Antibody mutations against the NADH:ubiquinone oxidoreductase 24 kD subunit

The surface this antibody Fv covers is formed by two helices and their adjoining loops, where tyrosines and aliphatic side chains lie among charged, mostly acidic, residues. It belongs to the 24 kD subunit of NADH:ubiquinone oxidoreductase from Halobacteroidaceae. All structures and binding outcomes here are computed, and none comes from an experiment.

The target, possibly a single domain of the subunit: MNEITVCVGSSCHLKGAPQIIKKLKKLVRRYDLETEVNLSASFCLGCCTEGVIVKFDEEIITNVSPDNIVDIFYSQLEGEI

The starting antibody: VH: QVQLQESGPGLVKPSETLSLTCTVSGFSDSDGVWHWVRQAPGKGLEWLGVINRKGEPRYNTPFTSRLTISVDTSKNQFSLKLSSVTAADTAVYYCARAEHLAFGHWGQGTLVTVSS VL: EIVLTQSPDFQSVTPKEKVTITCRASQSVYLFLHWYQQKPDQSPKLLIKHTTSLQSGIPSRFSGSGSGTDFTLTINSLEAEDAATYYCQQTKRYPYTFGQGTKLEIK

Folding the sequences together gives this model.
């Protein structure tokens, strides 16, 4: 896991993208991963109507929310950081 | 309250296949990650493998040719098969649920003895 | 494969003493190091996750420290019920590995 991109389009903003980014920054800092993981934001070309879109490397995860992002983060660490 | 229970034959003959099932009860959403760990009598813990949220198994290196881990979502069960067993495979076998990588829930364990 | 080496293998200790168990990794595991307690004929029990985070229901006399390759489990004032075998585990990468264990007995 090297790149995390959070959709920040207006629909995703209302569904919690800023809170998701805040939580991801805290996790990356907590585990000393700031040099390994590039956290960025991007405007979505077509936002899903259900939750926020977050991309982990080449994998797109939909229906992300502040309530589930922590669990999703740990699932992306399974096997290798 | 999530509970894990291992089940299967306690005695297996050499060269045969050890087959175990872990049953999940006390319902929890299936977003956990399920591992198998074993412990030979008087020895330490040995990680065998995992099945991830995508249903993809990963195995510890010595077991890649002999181990199969699978899940039956309709029964809330996951299973382990270890082929071509020897006396060295005698151990207590545990299933465990990972929560943010750490193994927070363990079954009671089941002893499997490999003997003629 | 990341090898975890615990020290000591065995220690006989007096109640109320401070006990320190170390775990050394053959390469950095960052903070992805966990500690388990196992009493005879029981399943392992998670004590500390992610190096320092005490699992719910675990007494505060247990604490963890370290990072990278050098980790320590501390029992600040040993109780008789703490007689057990302790294992460290890394989850930085597959295959996940455990230390060989440290057995504590009460004098």
């Amino acid at each position: 896991m090297n790149e995390i991109t959070v959709c920040v389009g207006s629909s995703c903003h209302l569904k919690g993208a800023p809170q998701i980014i805040k939580k991801l920054k805290k996790l990356v800092r907590r585990y000393d991963l700031e040099t390994e993981v590039n956290l960025s934001a991007s405007f979505c070309l077509g936002c899903c109507t259900e939750g926020v879109i977050v991309k982990f490397d080449e994998e797109i995860i939909t229906n992300v929310s502040p309530d589930n992002i922590v669990d999703i983060f740990y699932s992306q660490l399974e096997g290798e950081i | 309250q999530v509970q894990l229970q291992e089940s299967g034959p306690g005695l297996v003959k050499p060269s045969e296949t050890l087959s175990l099932t872990c049953t999940v009860s006390g319902f929890s959403d299936s977003d956990g990650v399920w591992h198998w760990v074993r412990q030979a009598p008087g020895k330490g813990l040995e990680w065998l493998g995992v099945i991830n949220r995508k249903g993809e198994p990963r195995y510890n290196t010595p077991f890649t040719s002999r181990l199969t881990i699978s899940v039956d979502t309709s029964k809330n069960q996951f299973s382990l098969k270890l082929s071509s067993v020897t006396a060295a495979d005698t151990a207590v076998y545990y299933c465990a649920r990972a929560e943010h990588l750490a193994f927070g829930h363990w079954g009671q364990g089941t002893l499997v003895t490999v003997s003629s | 494969e990341i090898v975890l080496t615990q020290s000591p293998d065995f220690q006989s200790v007096t109640p109320k003493e401070k006990v320190t168990i170390t775990c050394r990794a053959s390469q950095s595991v960052y903070l992805f190091l966990h500690w388990y307690q196992q009493k005879p004929d029981q399943s392992p029990k998670l004590l500390i996750k992610h190096t320092t985070s005490l699992q719910s229901g675990i007494p505060s006399r247990f604490s963890g420290s370290g990072s990278g390759t050098d980790f320590t489990l501390t029992i600040n004032s040993l109780e008789a019920e703490d007689a057990a075998t302790y294992y460290c585990q890394q989850t930085k990468r597959y295959p996940y590995t455990f230390g060989q264990g440290t057995k504590l007995e009460i004098k």

Numbering runs sequentially along each chain. Antibody residues are labelled heavy or light, and unlabelled residues are the target's. Each round mutates the incumbent, the best design so far, and is judged against it.

Round 1 puts asparagine in place of heavy Arg53, which forms a salt bridge with Glu78; serine in place of heavy His100, which hydrogen-bonds to Asp71 and rests on Tyr74; and leucine in place of light Phe32, which sits among Tyr31, Leu33, Leu77 and Ile81. The variant ranks far worse. It has no reliable modelled pose, and the three effects cannot be separated.

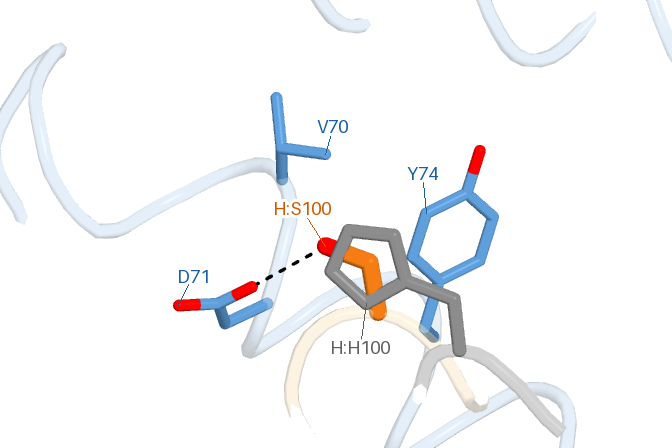
Serine (orange) in place of heavy His100 (gray), with target Asp71 and Tyr74 in blue. These views use one predicted model apiece and draw its polar contacts as dashes; the text follows the consensus of the predictions, so the two can differ.

Round 2 tries asparagine in place of heavy Leu101, which lies against Tyr74, Leu77 and Glu78, and tyrosine in place of light Arg93, which touches Glu80. Predicted affinity falls sharply. The new contacts are uncertain, but a polar amide probably suits the leucine's oily surroundings poorly.

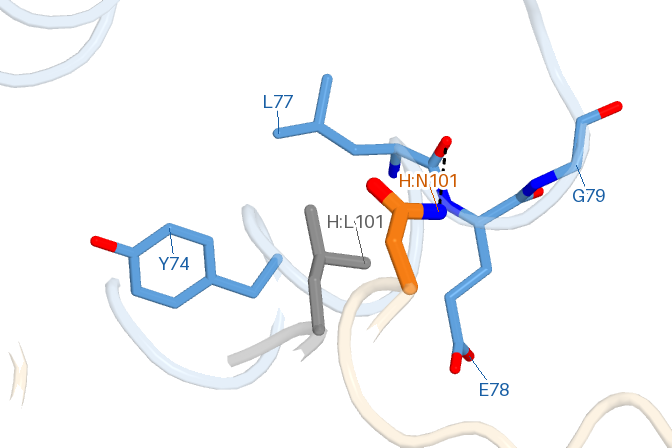
Asparagine in place of heavy Leu101, with target Tyr74, Leu77 and Glu78.

Round 3 makes one mutation, alanine in place of light Phe32, the CDR-L1 ring in the hydrophobic patch around Tyr31 and Leu77. It comes out far behind in the prediction. No dependable pose emerges, but the loss belongs to this position, presumably because a methyl group cannot fill the ring's space.

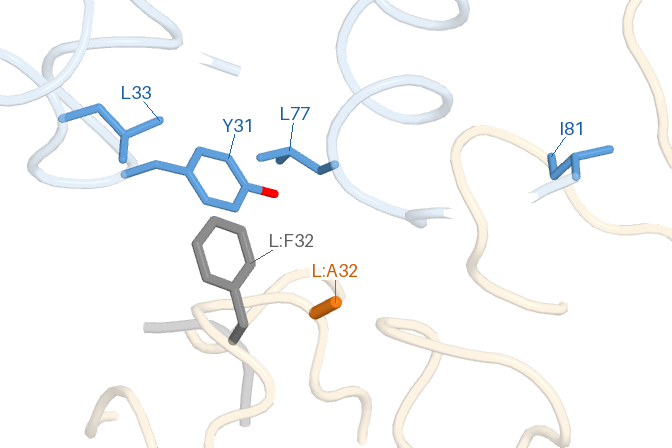
Alanine in place of light Phe32, with target Tyr31, Leu33, Leu77 and Ile81.

Round 4 sets arginine in place of light Phe32 in that patch, and phenylalanine in place of light Tyr96, which hydrogen-bonds to the Gly79 backbone. A much weaker binder is expected. Its placement is unresolved, though burying a charge and deleting a hydroxyl could each be costly.

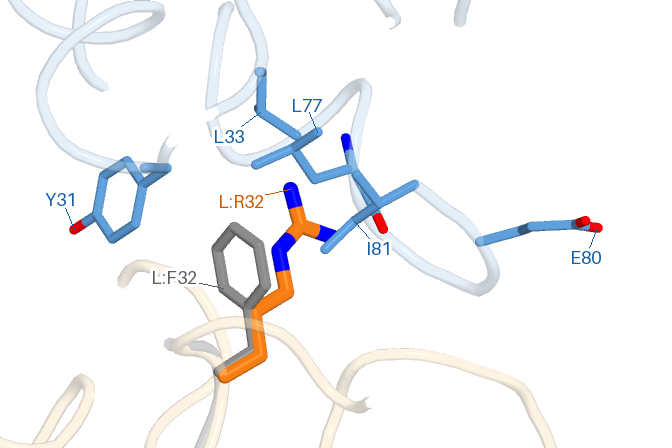
Arginine in place of light Phe32, overlaid on the incumbent's pose, with target Tyr31 and Leu77.

Round 5 combines lysine in place of heavy Val33, which contacts Glu78, with asparagine in place of heavy His100, the partner of Asp71 and Tyr74. The pair is predicted to be very harmful. Without a trustworthy pose, crowding by lysine and loss of the histidine ring remain conjectures.

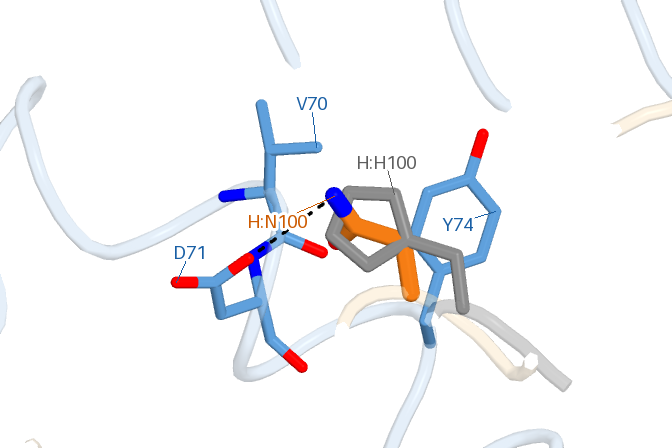
Asparagine in place of heavy His100, with target Asp71 and Tyr74.

Round 6 introduces glutamate in place of light Ser53, which hydrogen-bonds to Arg30, and glutamine in place of light Tyr94, which covers Glu78 and Gly79 and shares a backbone hydrogen bond with the latter. This ranks worse. The model cannot place it securely, but lost aromatic packing may contribute.

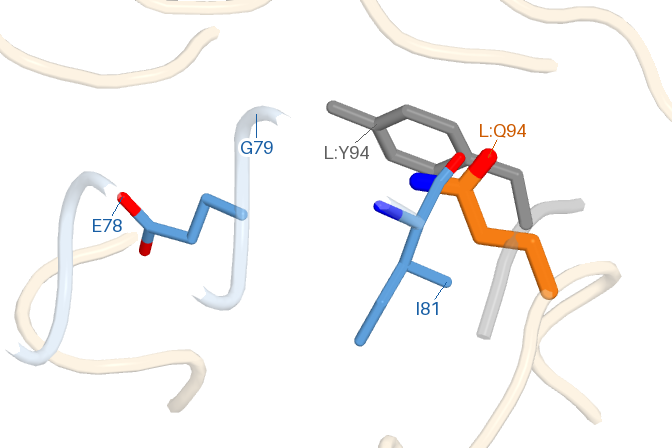
Glutamine in place of light Tyr94, with target Glu78 and Gly79.

Round 7 repeats glutamate in place of light Ser53, beside Arg30. It adds serine in place of light Tyr30, which leans on Leu33 and Glu36, and asparagine in place of heavy Glu56, which has no steady contact. Predicted affinity is about unchanged, and the start remains the incumbent. In a shifted pose, the glutamate pairs with Arg30 and the serine bonds to the Tyr31 backbone, while light Phe32 and light Lys92 release Ile81. Gains and losses may cancel.

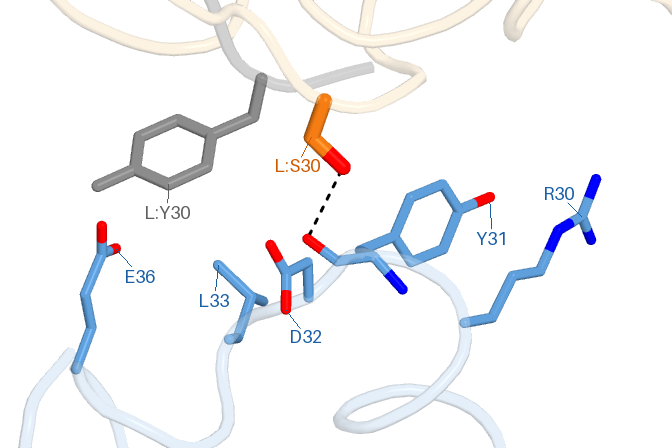
Serine in place of light Tyr30, with target Tyr31, Leu33 and Glu36.

Round 8 tests threonine in place of heavy Asp31, near the like-charged Asp71; aspartate in place of light Thr91, which grazes Ile81; and lysine in place of light Arg93, against Glu80. The prediction puts it far behind. No clear pose results, but a new carboxylate near Ile81 and the acidic tail might outweigh any relief of repulsion.

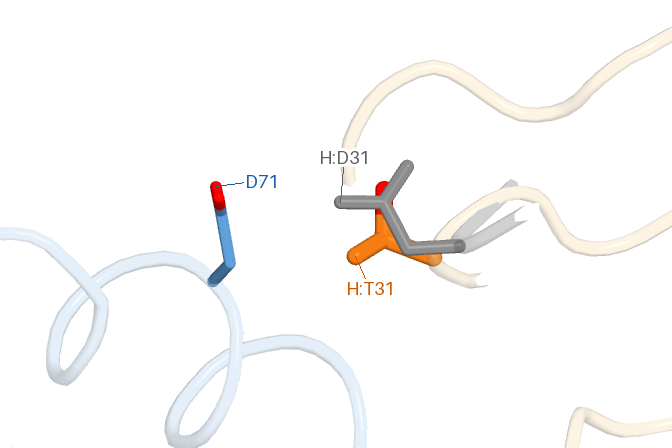
Threonine in place of heavy Asp31, overlaid on the incumbent's pose, with target Asp71.

Round 9 puts aspartate in place of light Thr52, a CDR-L2 residue without a steady contact. Predicted affinity rises, and the variant becomes the incumbent. The aspartate forms a salt bridge with Arg30, and light Arg93 gains one with Glu80. An idle position apparently adds charge pairing without sacrificing packing.

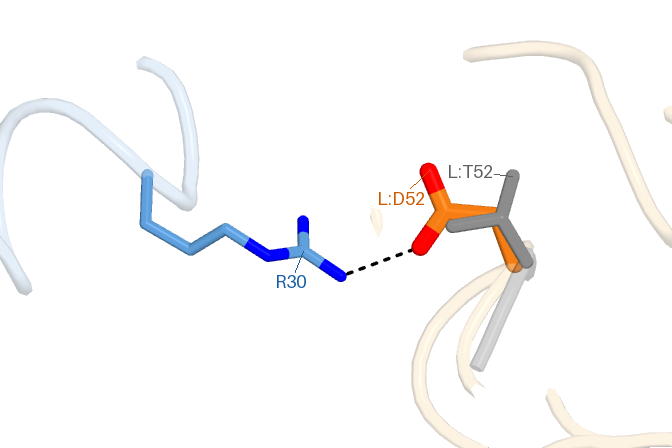
Aspartate in place of light Thr52, with target Arg30.

Round 10 isolates serine in place of light Tyr30, the ring against Leu33 and Glu36. The mutation is predicted to be harmful. Serine only brushes Tyr31, and although light His50 gains a hydrogen bond there, light Lys92 loses its backbone bond to Ile81 and light Arg93 leaves Glu80. Little seems to repay the missing ring.

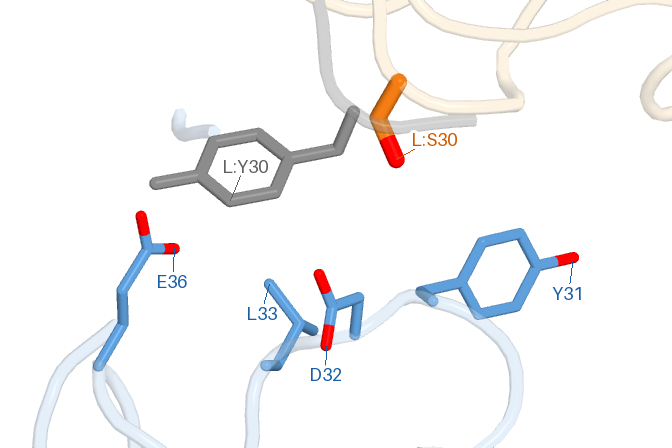
Serine in place of light Tyr30, with target Tyr31, Leu33 and Glu36.

Round 11 again has serine in place of light Tyr30, now with alanine in place of light Leu31, which contacts Tyr31, and threonine in place of heavy Pro57, which lacks a steady partner. The trio ranks better and is carried forward. The pose shifts, and the serine lies against Tyr31, hydrogen-bonding to its backbone and to Asp32. Ile81 leaves light Phe32 for heavy Val50, heavy Asn52 and heavy Arg58, while the salt bridges from heavy Arg53 to Glu78 and heavy Lys54 to Glu59 disappear. A smaller neighbour may let the serine settle closer, though removing the proline could also matter.

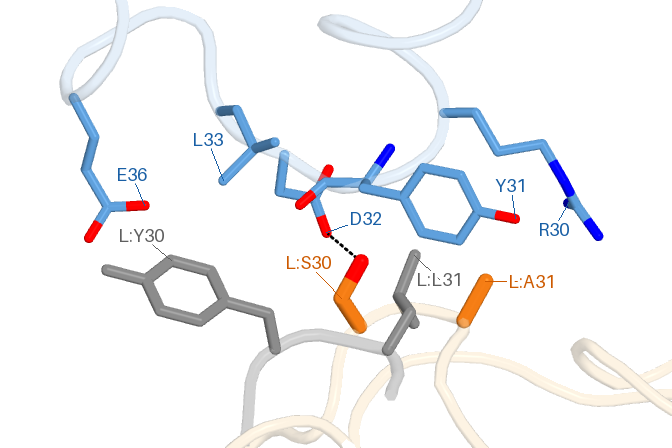
Serine and alanine in place of light Tyr30 and light Leu31, with target Tyr31 and Asp32.

Round 12 restores tyrosine in place of light Ser30, now bonded to Tyr31 and Asp32, and adds asparagine in place of light Arg93, now without steady contact. Predicted affinity falls. The tyrosine touches both target residues and bonds to Asp32, while the asparagine stays unengaged. The lost bond to the Tyr31 backbone suggests that this pose favors serine.

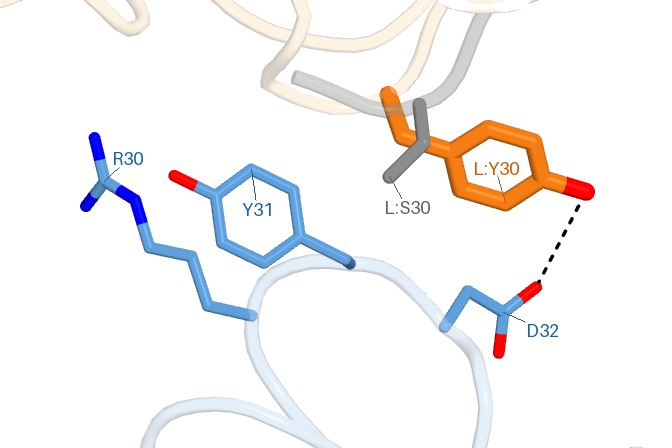
Tyrosine in place of light Ser30, with target Tyr31 and Asp32.

Round 13 pairs serine in place of heavy His100, which engages Asp71, Tyr74 and Glu78, with threonine in place of light Asp52, the partner of Arg30. It is expected to be a weaker binder. Serine retains Tyr74 and Glu78 but loses Asp71, and threonine scarcely reaches Arg30. Both missing polar links probably count.

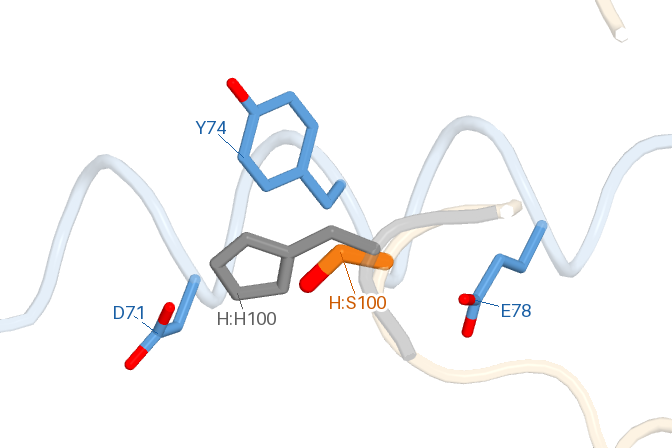
Serine in place of heavy His100, with target Asp71, Tyr74 and Glu78.

Round 14 tries aspartate in place of heavy Thr57, which skims Ile81, and valine in place of light Thr51, which has no steady contact. It comes out ahead in the prediction and becomes the incumbent. The aspartate only grazes Ile81, as the valine does Arg30, so the contacts do not explain the gain.

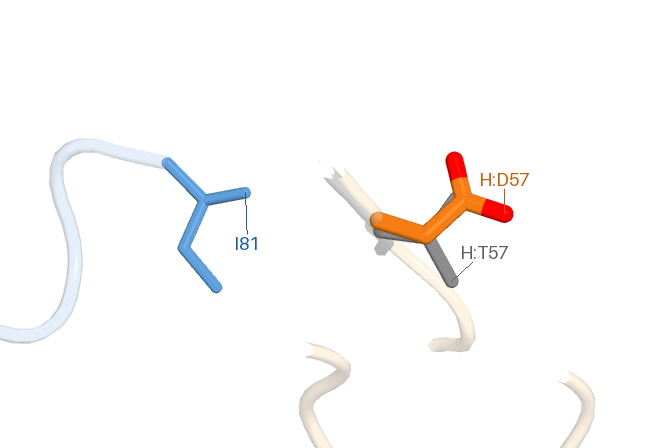
Aspartate in place of heavy Thr57, with target Ile81.

Round 15 sets isoleucine in place of heavy Val50, against Ile81, and tyrosine in place of light His50, which hydrogen-bonds to Arg30 and Tyr31 and rests on Tyr31 and Tyr74. Predicted affinity falls steeply. No credible pose is found, but both side chains are larger and may overfill their sites.

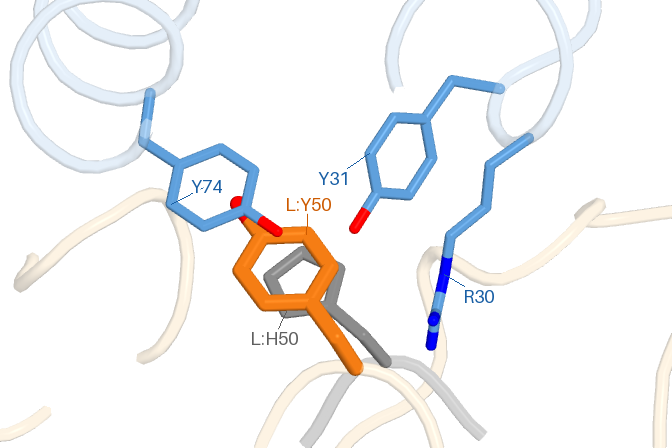
Tyrosine in place of light His50, with target Arg30, Tyr31 and Tyr74.

Round 16 returns threonine in place of heavy Asp57, at the edge of Ile81, and puts arginine in place of heavy His100, beside Asp71, Tyr74 and Glu78. The result ranks worse. Arginine forms a salt bridge with Asp71 and still meets Tyr74, but the backbone bond to Glu78 goes, and light Ala31 loses Arg30. Fit may matter more than charge here, although the threonine could share responsibility.

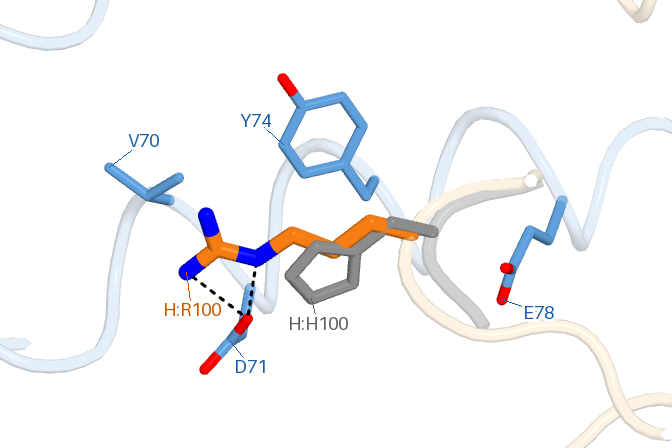
Arginine in place of heavy His100, with target Asp71, Tyr74 and Glu78.

Round 17 brings isoleucine in place of heavy Leu101, against Leu77 and Glu78; glycine in place of light Ser30, bonded to Arg30, Tyr31 and Asp32; and asparagine in place of light Phe32, against Tyr31 and Leu77. Together they are predicted to be very harmful. Isoleucine preserves its contacts, but glycine loses the serine's bonds and asparagine misses Leu77. The light mutations are thus the likelier cause, despite new hydrogen bonds nearby.

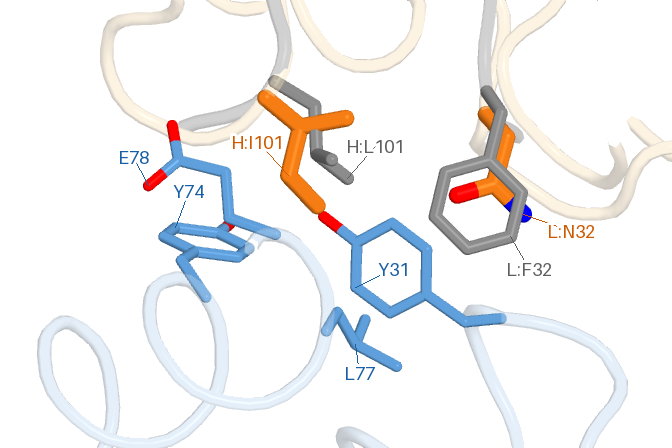
Isoleucine and asparagine in place of heavy Leu101 and light Phe32, with target Tyr31, Leu77 and Glu78.

Round 18 tests isoleucine in place of light Phe32, which spans Tyr31 and Leu77, and glutamine in place of light Lys92, which brushes Tyr31. This variant ranks far worse. Isoleucine reaches only Tyr31, glutamine has no steady partner, and light Ser30 loses its bonds to Tyr31 and Asp32. Hydrophobicity alone seems no substitute for the ring's shape and reach.

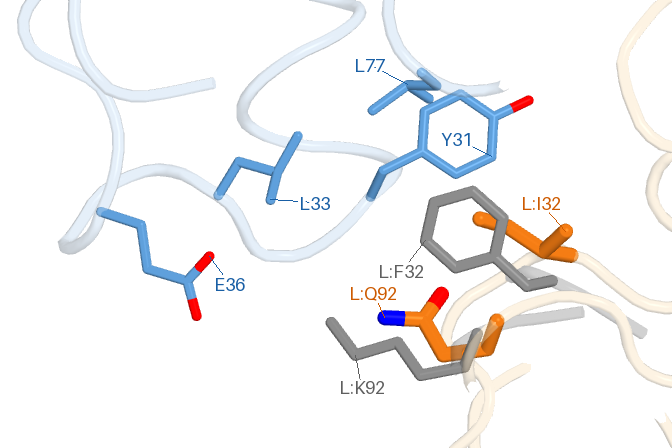
Isoleucine and glutamine in place of light Phe32 and light Lys92, with target Tyr31 and Leu77.

The best design overall is that of round 14, which ranks far better than the start, with a moderately confident predicted interface. Its changed residues are heavy Asp57, light Ser30, light Ala31, light Val51 and light Asp52.

Its sequence: VH: QVQLQESGPGLVKPSETLSLTCTVSGFSDSDGVWHWVRQAPGKGLEWLGVINRKGEDRYNTPFTSRLTISVDTSKNQFSLKLSSVTAADTAVYYCARAEHLAFGHWGQGTLVTVSS VL: EIVLTQSPDFQSVTPKEKVTITCRASQSVSAFLHWYQQKPDQSPKLLIKHVDSLQSGIPSRFSGSGSGTDFTLTINSLEAEDAATYYCQQTKRYPYTFGQGTKLEIK

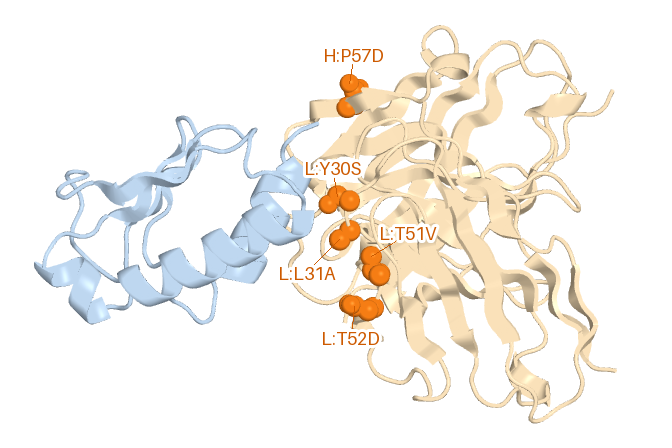
The final complex, with the target pale blue, the antibody pale orange and side chains that differ from the start as orange spheres.

For this target, the predictions favor a hydrophobic centre over Tyr31, Tyr74 and Leu77. Phenylalanine at light 32 has the clearest support, since every variant lacking it ranks far worse. Leucine at heavy 101 and histidines at heavy 100 and light 50 add packing and hydrogen bonds, though their replacements are tested only alongside other mutations. Heavy Val33 meets Glu78, and CDR-H2 cradles Ile81.

At the rim, the predictions favor aspartate at light 52 facing Arg30, and serine at light 30 when it comes with alanine at light 31 and a replacement for heavy Pro57. They argue against small, aliphatic or polar substitutes for the central phenylalanine and, more tentatively, against extra bulk or new charges where the interface is already closely packed.